Target, a ferrous iron transporter FeoA-like domain-containing protein from Anaerostipes: MDEMEPGEKGEIIKIDAKEDFCDRMAAVGLEEKVSVVCVGKSPWGNPSAYGVCGAVIAFRNEDVHNIKVIV

Starting design, an 81-residue minibinder: PSPEEQEMLMQAFYALDILLRQLKSEGRSIYDETYIFIFREERDKNGRPVLVIEVDIAGDPKLAEEVKAELEEIVEELQNQ

In silico complex, binder last:
Amino acid sequence: MDEMEPGEKGEIIKIDAKEDFCDRMAAVGLEEKVSVVCVGKSPWGNPSAYGVCGAVIAFRNEDVHNIKVIV
Amino acid sequence: PSPEEQEMLMQAFYALDILLRQLKSEGRSIYDETYIFIFREERDKNGRPVLVIEVDIAGDPKLAEEVKAELEEIVEELQNQ
């Protein structure tokens, strides 16, 4: 997911993260089969911003690296 | 989302980038923390858009509240330009 460029849209197919982080992501609408769009990246590397269900969510790239998306 | 909604949410993201760099310069960096920042638009009773910010920082709710308050100050300053 962190390799997405601004404007790219994808569908989450697997979240390979710690259970507590997975639970927090699910609580904010980030789970398998959900559509995401990369809407921005910090010029300094972190964070990156993603559009999900009408919200913008910012993550540290390292924390979403293992989220698999189909683009 | 409308162009106005997207602009407000992206301004909040820009404010977050400012805050993270400011914290680093003060020796308070959270770049190594697992954080989640959520920006959404809600409508007040008059139909006016309101920015809602949620913050989660690695199971530290006191730090999350502090960072949220500082972020809201920066967002307010940008909105009052």
């Amino acid at each position: 997911m962190d390799e997405m460029e601004p404007g790219e849209k994808g569908e989450i197919i697997k979240i390979d993260a710690k259970e507590d982080f997975c639970d927090r992501m699910a609580a904010v609408g980030l789970e398998e089969k959900v559509s995401v769009v990369c809407v921005g990246k910090s010029p300094w590397g972190n964070p990156s911003a993603y559009g999900v269900c009408g919200a913008v969510i910012a993550f540290r790239n390292e924390d979403v690296h293992n989220i698999k998306v189909i683009v | 989302p409308s162009p106005e909604e997207q602009e407000m949410l992206m301004q909040a993201f820009y404010a977050l980038d400012i805050l993270l760099r400011q914290l680093k310069s003060e020796g308070r960096s959270i770049y190594d923390e697992t954080y989640i920042f959520i920006f959404r638009e809600e409508r007040d009773k008059n139909g006016r858009p309101v920015l809602v910010i949620e913050v989660d920082i690695a199971g530290d709710p006191k730090l999350a509240e502090e960072v949220k308050a500082e972020l809201e100050e920066i967002v307010e300053e940008l909105q009052n330009q």

The target's site spans helical residues such as Phe21, Arg24 and Asp63, a strand from Ala55 to Phe59 followed by Arg60, and a loop carrying Ser42, Trp44 and Pro47. The structures and binding effects below may be plausible, but all are computed rather than measured.

Every edit is made to the binder, and each mutant is compared with the template, the best design so far. Residues belong to the binder unless marked as the target's.

## Mutant 1

What happens with glutamate in place of helical Leu16, phenylalanine in place of loop residue Asp32, and leucine in place of strand residue Tyr35?

Prediction: Predicted affinity is much lower, and no reliable pose emerges. In the template, Leu16 and Tyr35 both rest on target Pro47, and Asp32 makes a backbone hydrogen bond to target Arg60. Disturbing that nonpolar packing may be costly, though no edit is isolated.

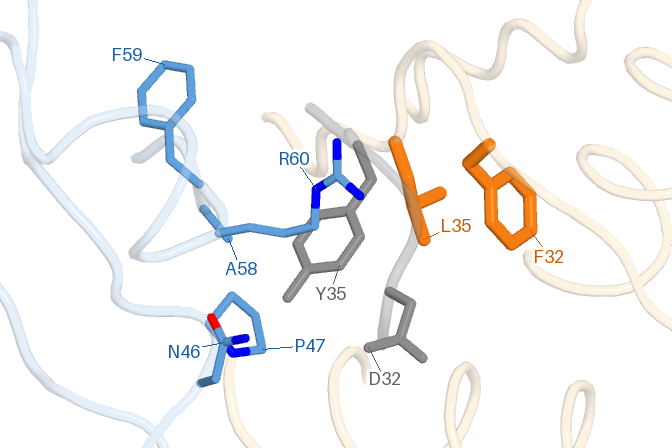
Leucine at 35 and phenylalanine at 32 near target Pro47, Phe59 and Arg60, with old side chains gray, new ones orange and target residues blue. The close-ups each come from a single predicted structure, whose polar contacts are dashed; a bond that most other predictions lack is treated as absent in the text.

## Mutant 2

How does the binder fare with glutamine in place of helical Leu20, serine in place of loop residue Thr34, and proline in place of Asp56 in the second strand?

Prediction: Predicted binding is greatly reduced. The pose shifts, Gln20 loses leucine's contact with target Pro47, and Pro56 leaves target Arg24. Ser34 forms a backbone hydrogen bond to that arginine. Proline suits strands poorly and may contribute to the loss.

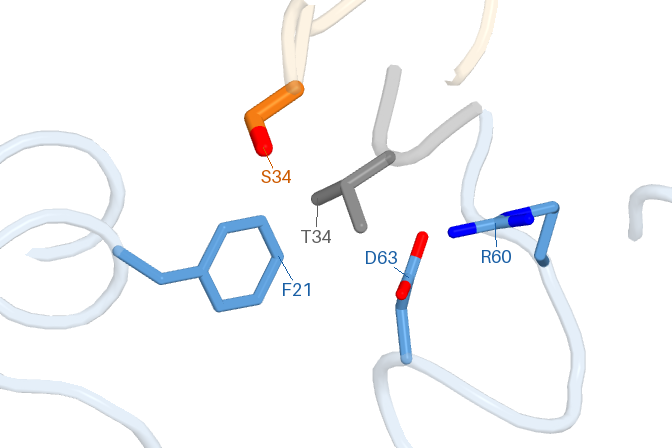
Serine in place of Thr34, with target Phe21, Arg60 and Asp63.

## Mutant 3

What about serine in place of Thr34 alone?

Prediction: Predicted affinity is higher, and this becomes the template. Threonine packs against target Phe21 and Asp63; serine gives up that packing, keeps the hydrogen bond to Asp63, and adds hydrogen bonds to target Arg24, which probably explain the gain. Mutant 2's loss thus points to its other edits.

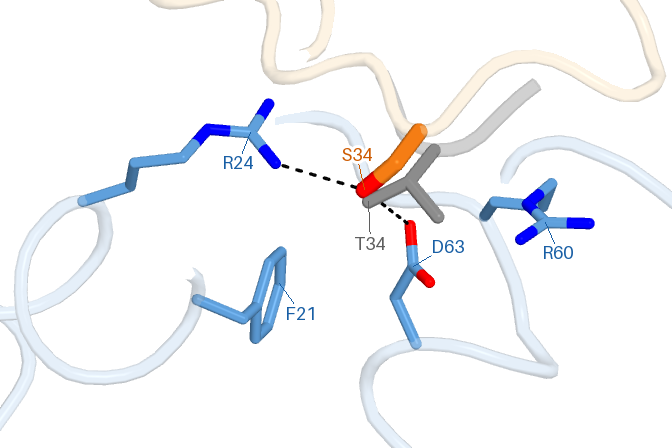
Serine in place of Thr34, with target Phe21, Arg24, Arg60 and Asp63.

## Mutant 4

What follows from histidine in place of helical Met10 and aspartate in place of Ser34?

Prediction: Predicted binding is reduced. Histidine meets target Val39, as methionine does. Asp34 gains a salt bridge to target Arg60 but replaces serine's hydrogen bond to target Asp63 with a nearby like charge. Either edit could be responsible.

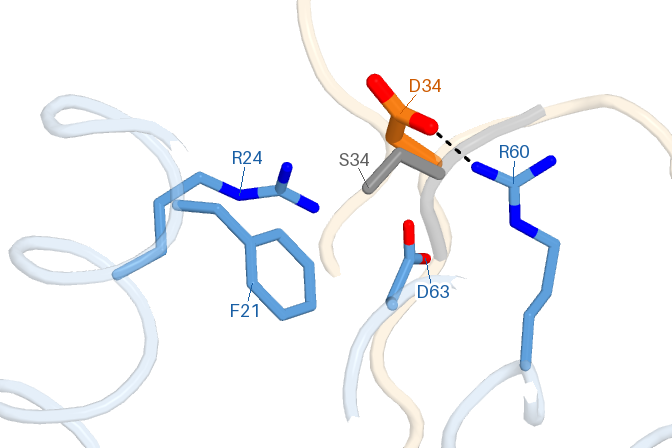
Aspartate in place of Ser34, with target Arg24, Arg60 and Asp63.

## Mutant 5

What does arginine in place of Ile36, in the first strand, do?

Prediction: It makes predicted affinity much lower. Isoleucine nestles against target Phe21, Arg24 and Phe59. Arginine keeps Phe59 and reaches the target's Val28 and Arg24 backbone, but loses Phe21, while Leu16 and Tyr31 lose their contacts too. This largely nonpolar patch seems ill suited to a long, charged side chain.

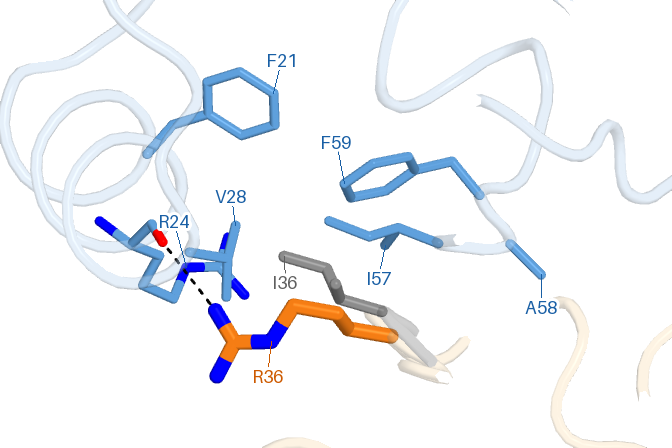
Arginine in place of Ile36, with target Phe21, Arg24, Val28 and Phe59.

## Mutant 6

How do histidine in place of Tyr35 and valine in place of Ile36 compare?

Prediction: Predicted binding is sharply reduced. His35 stays against target Arg60 but lacks tyrosine's packing on target Pro47 and Phe59. Val36 retains only target Phe59. Together, the smaller side chains probably cover too little nonpolar surface.

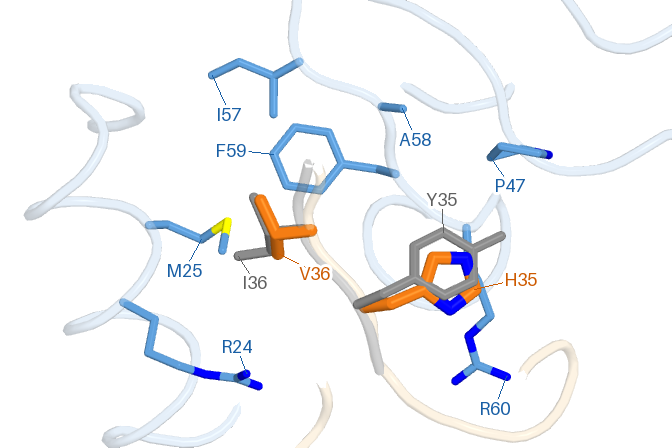
Histidine at 35 and valine at 36, with target Arg24, Pro47, Phe59 and Arg60.

## Mutant 7

What comes of glutamate in place of both Tyr31 and Ser34 in the loop?

Prediction: Predicted binding is improved, and both edits enter the template. Position 31 trades packing on target Asn46 for a backbone hydrogen bond to target Arg60. Glu34 lies against target Phe21 and forms a salt bridge with target Arg24. These gains may outweigh repulsion from target Asp20 and Asp63, but the credit cannot be divided.

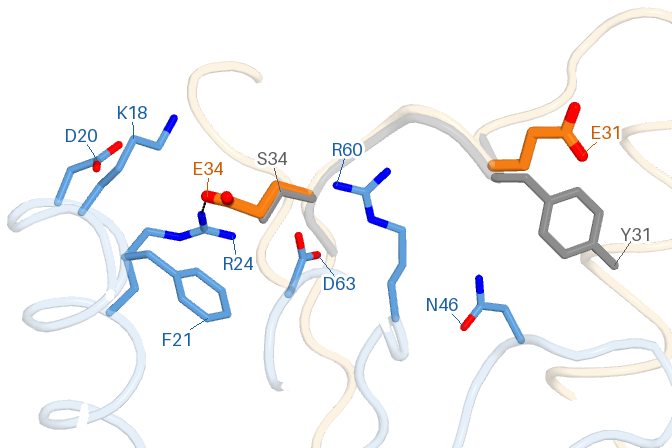
Glutamates at 31 and 34, with target Phe21, Arg24, Asn46 and Arg60.

## Mutant 8

Does glycine in place of loop residue Ala58 matter?

Prediction: Predicted binding is essentially unchanged, so the template stays. Both residues only graze target Arg24, suggesting that the methyl group adds little.

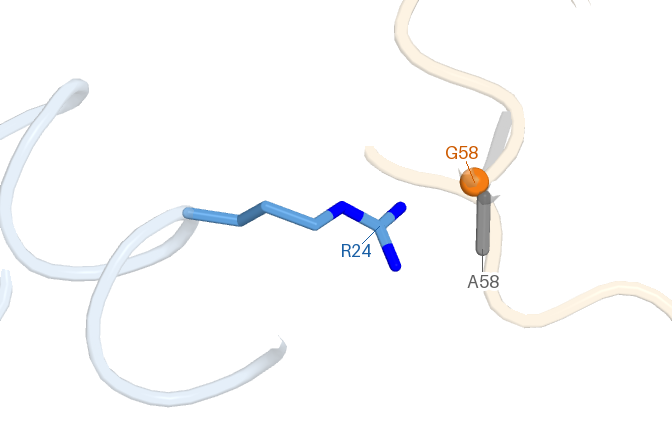
Glycine in place of the binder's Ala58, with target Arg24.

## Mutant 9

What is the effect of glutamate in place of Tyr35 and valine in place of Phe37, both in the first strand?

Prediction: Predicted affinity is far lower, with no dependable pose. Glutamate puts a charge where tyrosine covers target Pro47 and Phe59, a likely mismatch. Phe37 pairs its backbone with target Ala58, and valine's share in the loss is unknown.

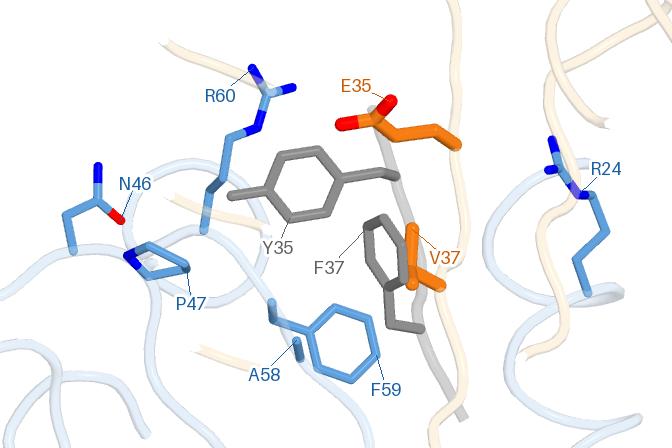
Glutamate at 35 and valine at 37, with target Pro47, Ala58 and Phe59.

## Mutant 10

What about aspartate in place of Glu34, with isoleucine in place of strand residue Arg40?

Prediction: Predicted binding is greatly reduced, and the pose is uncertain. The shorter acid may not reproduce glutamate's salt bridge to target Arg24. However, Arg40, which rests on target Ala55, changes too, so the cause stays open.

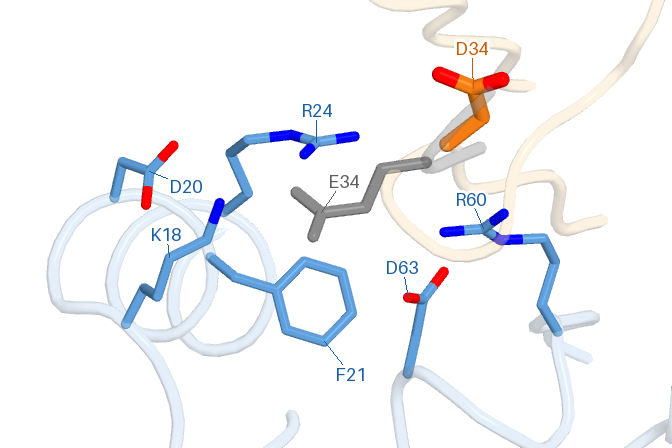
Aspartate in place of Glu34, laid onto the template's pose, with target Asp20, Arg24 and Asp63.

## Mutant 11

What does valine in place of Asp17, in the first helix, bring?

Prediction: Predicted affinity is about the same, and the edit is not kept. A hydrogen bond to target Ser42 gives way to packing on target Ser42 and Trp44, apparently an even exchange.

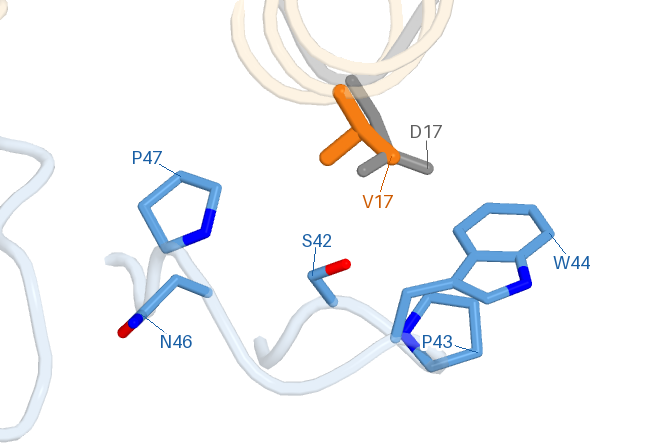
Valine in place of Asp17, with target Ser42 and Trp44.

## Mutant 12

How do lysine in place of Glu31, aspartate in place of Tyr35, and tyrosine in place of Phe37 fare?

Prediction: Predicted affinity is much lower. Lys31 loses the backbone bond to target Arg60, and Asp35 only skims the target, while Tyr37 preserves the strand pairing. Losing the ring at 35 is a plausible cause, though never tested alone.

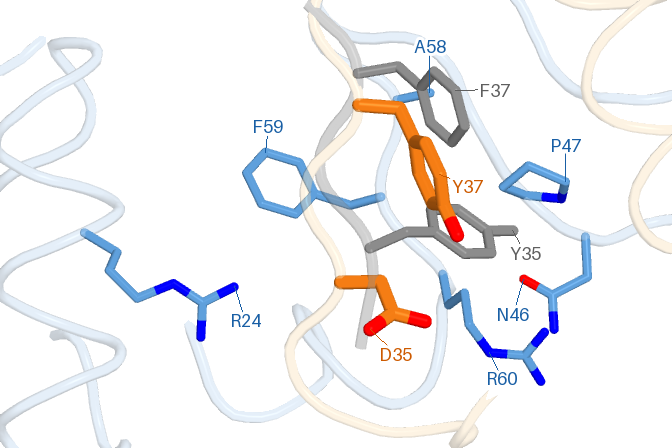
Aspartate at 35 and tyrosine at 37, with target Pro47, Ala58, Phe59 and Arg60.

## Mutant 13

What happens with tyrosine in place of Glu34 and tryptophan in place of Phe37?

Prediction: Predicted binding is severely reduced, leaving no trustworthy pose. Tyrosine cannot form the salt bridge with target Arg24, and either added bulk could disrupt the fit around the paired strand.

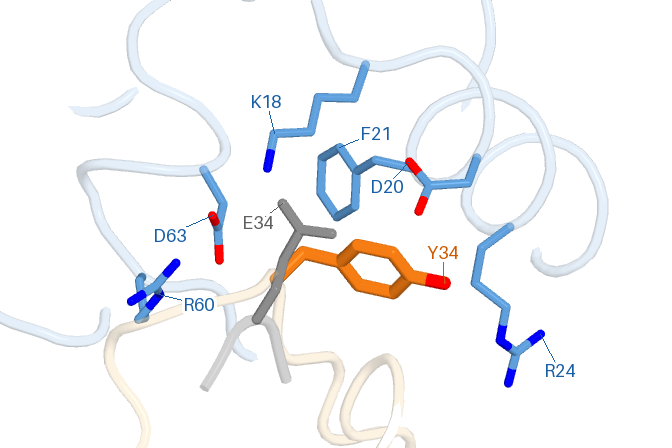
Tyrosine in place of Glu34, with target Phe21, Arg24 and Asp63.

## Mutant 14

What results from tryptophan in place of Arg40?

Prediction: Predicted binding is effectively unchanged, and arginine remains. Both side chains lie against target Ala55, so this contact seems not to need a positive charge.

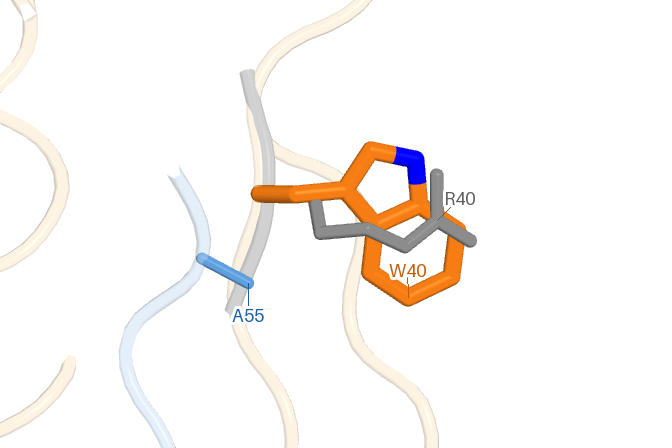
Tryptophan in place of Arg40, with target Ala55.

## Mutant 15

What follows from phenylalanine in place of helical Leu9, leucine in place of Phe37, and valine in place of Ala58?

Prediction: Predicted affinity is far lower. Phe9 still meets target Val56, Leu37 keeps the strand pairing, and Val58 now presses on target Arg24. Elsewhere, Asp17 and Glu34 each lose a hydrogen bond, but the contacts do not readily explain so large a drop.

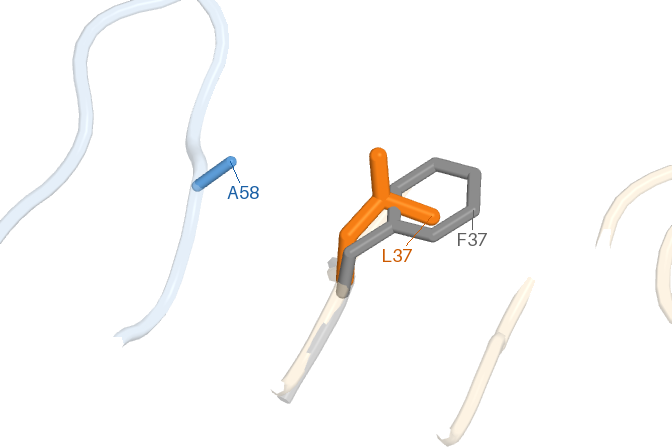
Leucine in place of Phe37, with target Ala58.

## Mutant 16

What comes of glycine in place of Ala12 and arginine in place of Ala69, both helical, with valine in place of strand residue Ile38?

Prediction: Predicted affinity is higher, and all three edits join the template. Valine keeps isoleucine's packing on target Val28 and Ile57, while positions 12 and 69 make no lasting target contact before or after. Leu9 newly reaches target Ala55, perhaps reflecting a closer fit, but no single edit can be credited.

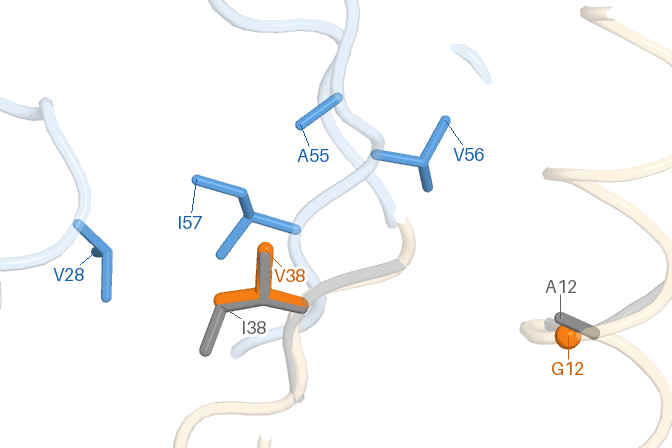
Valine at 38 and glycine at 12, with target Val28, Ala55 and Ile57.

## Mutant 17

What about glycine in place of Ala58, with alanine in place of Lys62 in the second helix?

Prediction: Predicted binding is practically unchanged, so neither edit is kept. Position 58 again only brushes target Arg24, and neither residue at 62 holds a target contact.

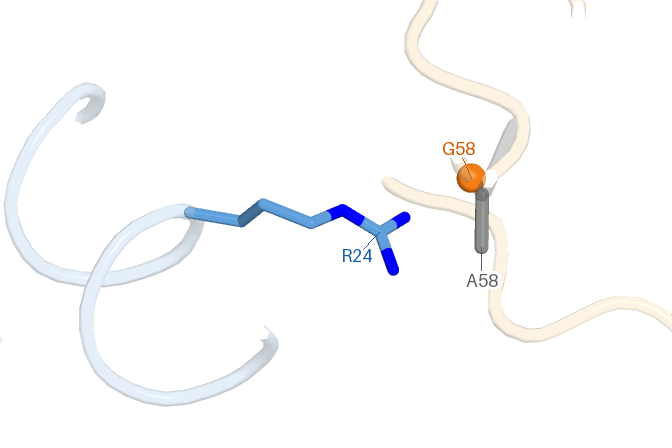
Glycine in place of the binder's Ala58, with target Arg24.

## The final design

Mutant 16 is the best overall, with a confidently modelled interface and much higher predicted affinity than the start. It carries Gly12, Glu31, Glu34, Val38 and Arg69.

Final sequence: PSPEEQEMLMQGFYALDILLRQLKSEGRSIEDEEYIFVFREERDKNGRPVLVIEVDIAGDPKLAEEVKRELEEIVEELQNQ

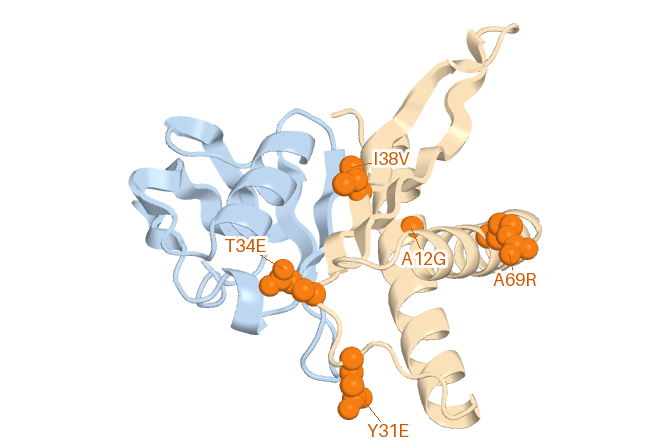
The final complex, with the target pale blue, the binder pale orange and side chains that differ from the start as orange spheres.

The predictions favor a binder strand that pairs through the backbones of Phe37 and Phe39 with target Ala58 and Val56. Its side chains should cover nonpolar surface: tyrosine at 35 on target Pro47 and Phe59, isoleucine at 36 on target Phe21 and Phe59, and a branched aliphatic residue at 38 on target Val28 and Ile57. The first helix adds hydrophobic Phe13, Leu16 and Leu20 around target Pro47.

In the loop, the predictions favor backbone hydrogen bonds to target Arg60, and serine or glutamate at 34 to engage target Arg24. Positions 17, 40 and 58 each tolerate at least one alternative. The clearest thing to avoid is arginine at 36. Replacing Tyr35 or Phe37, putting polar residues at 16 or 20, and placing aspartate or tyrosine at 34 or proline at 56 also accompany reduced predicted binding, though only in combination with other edits.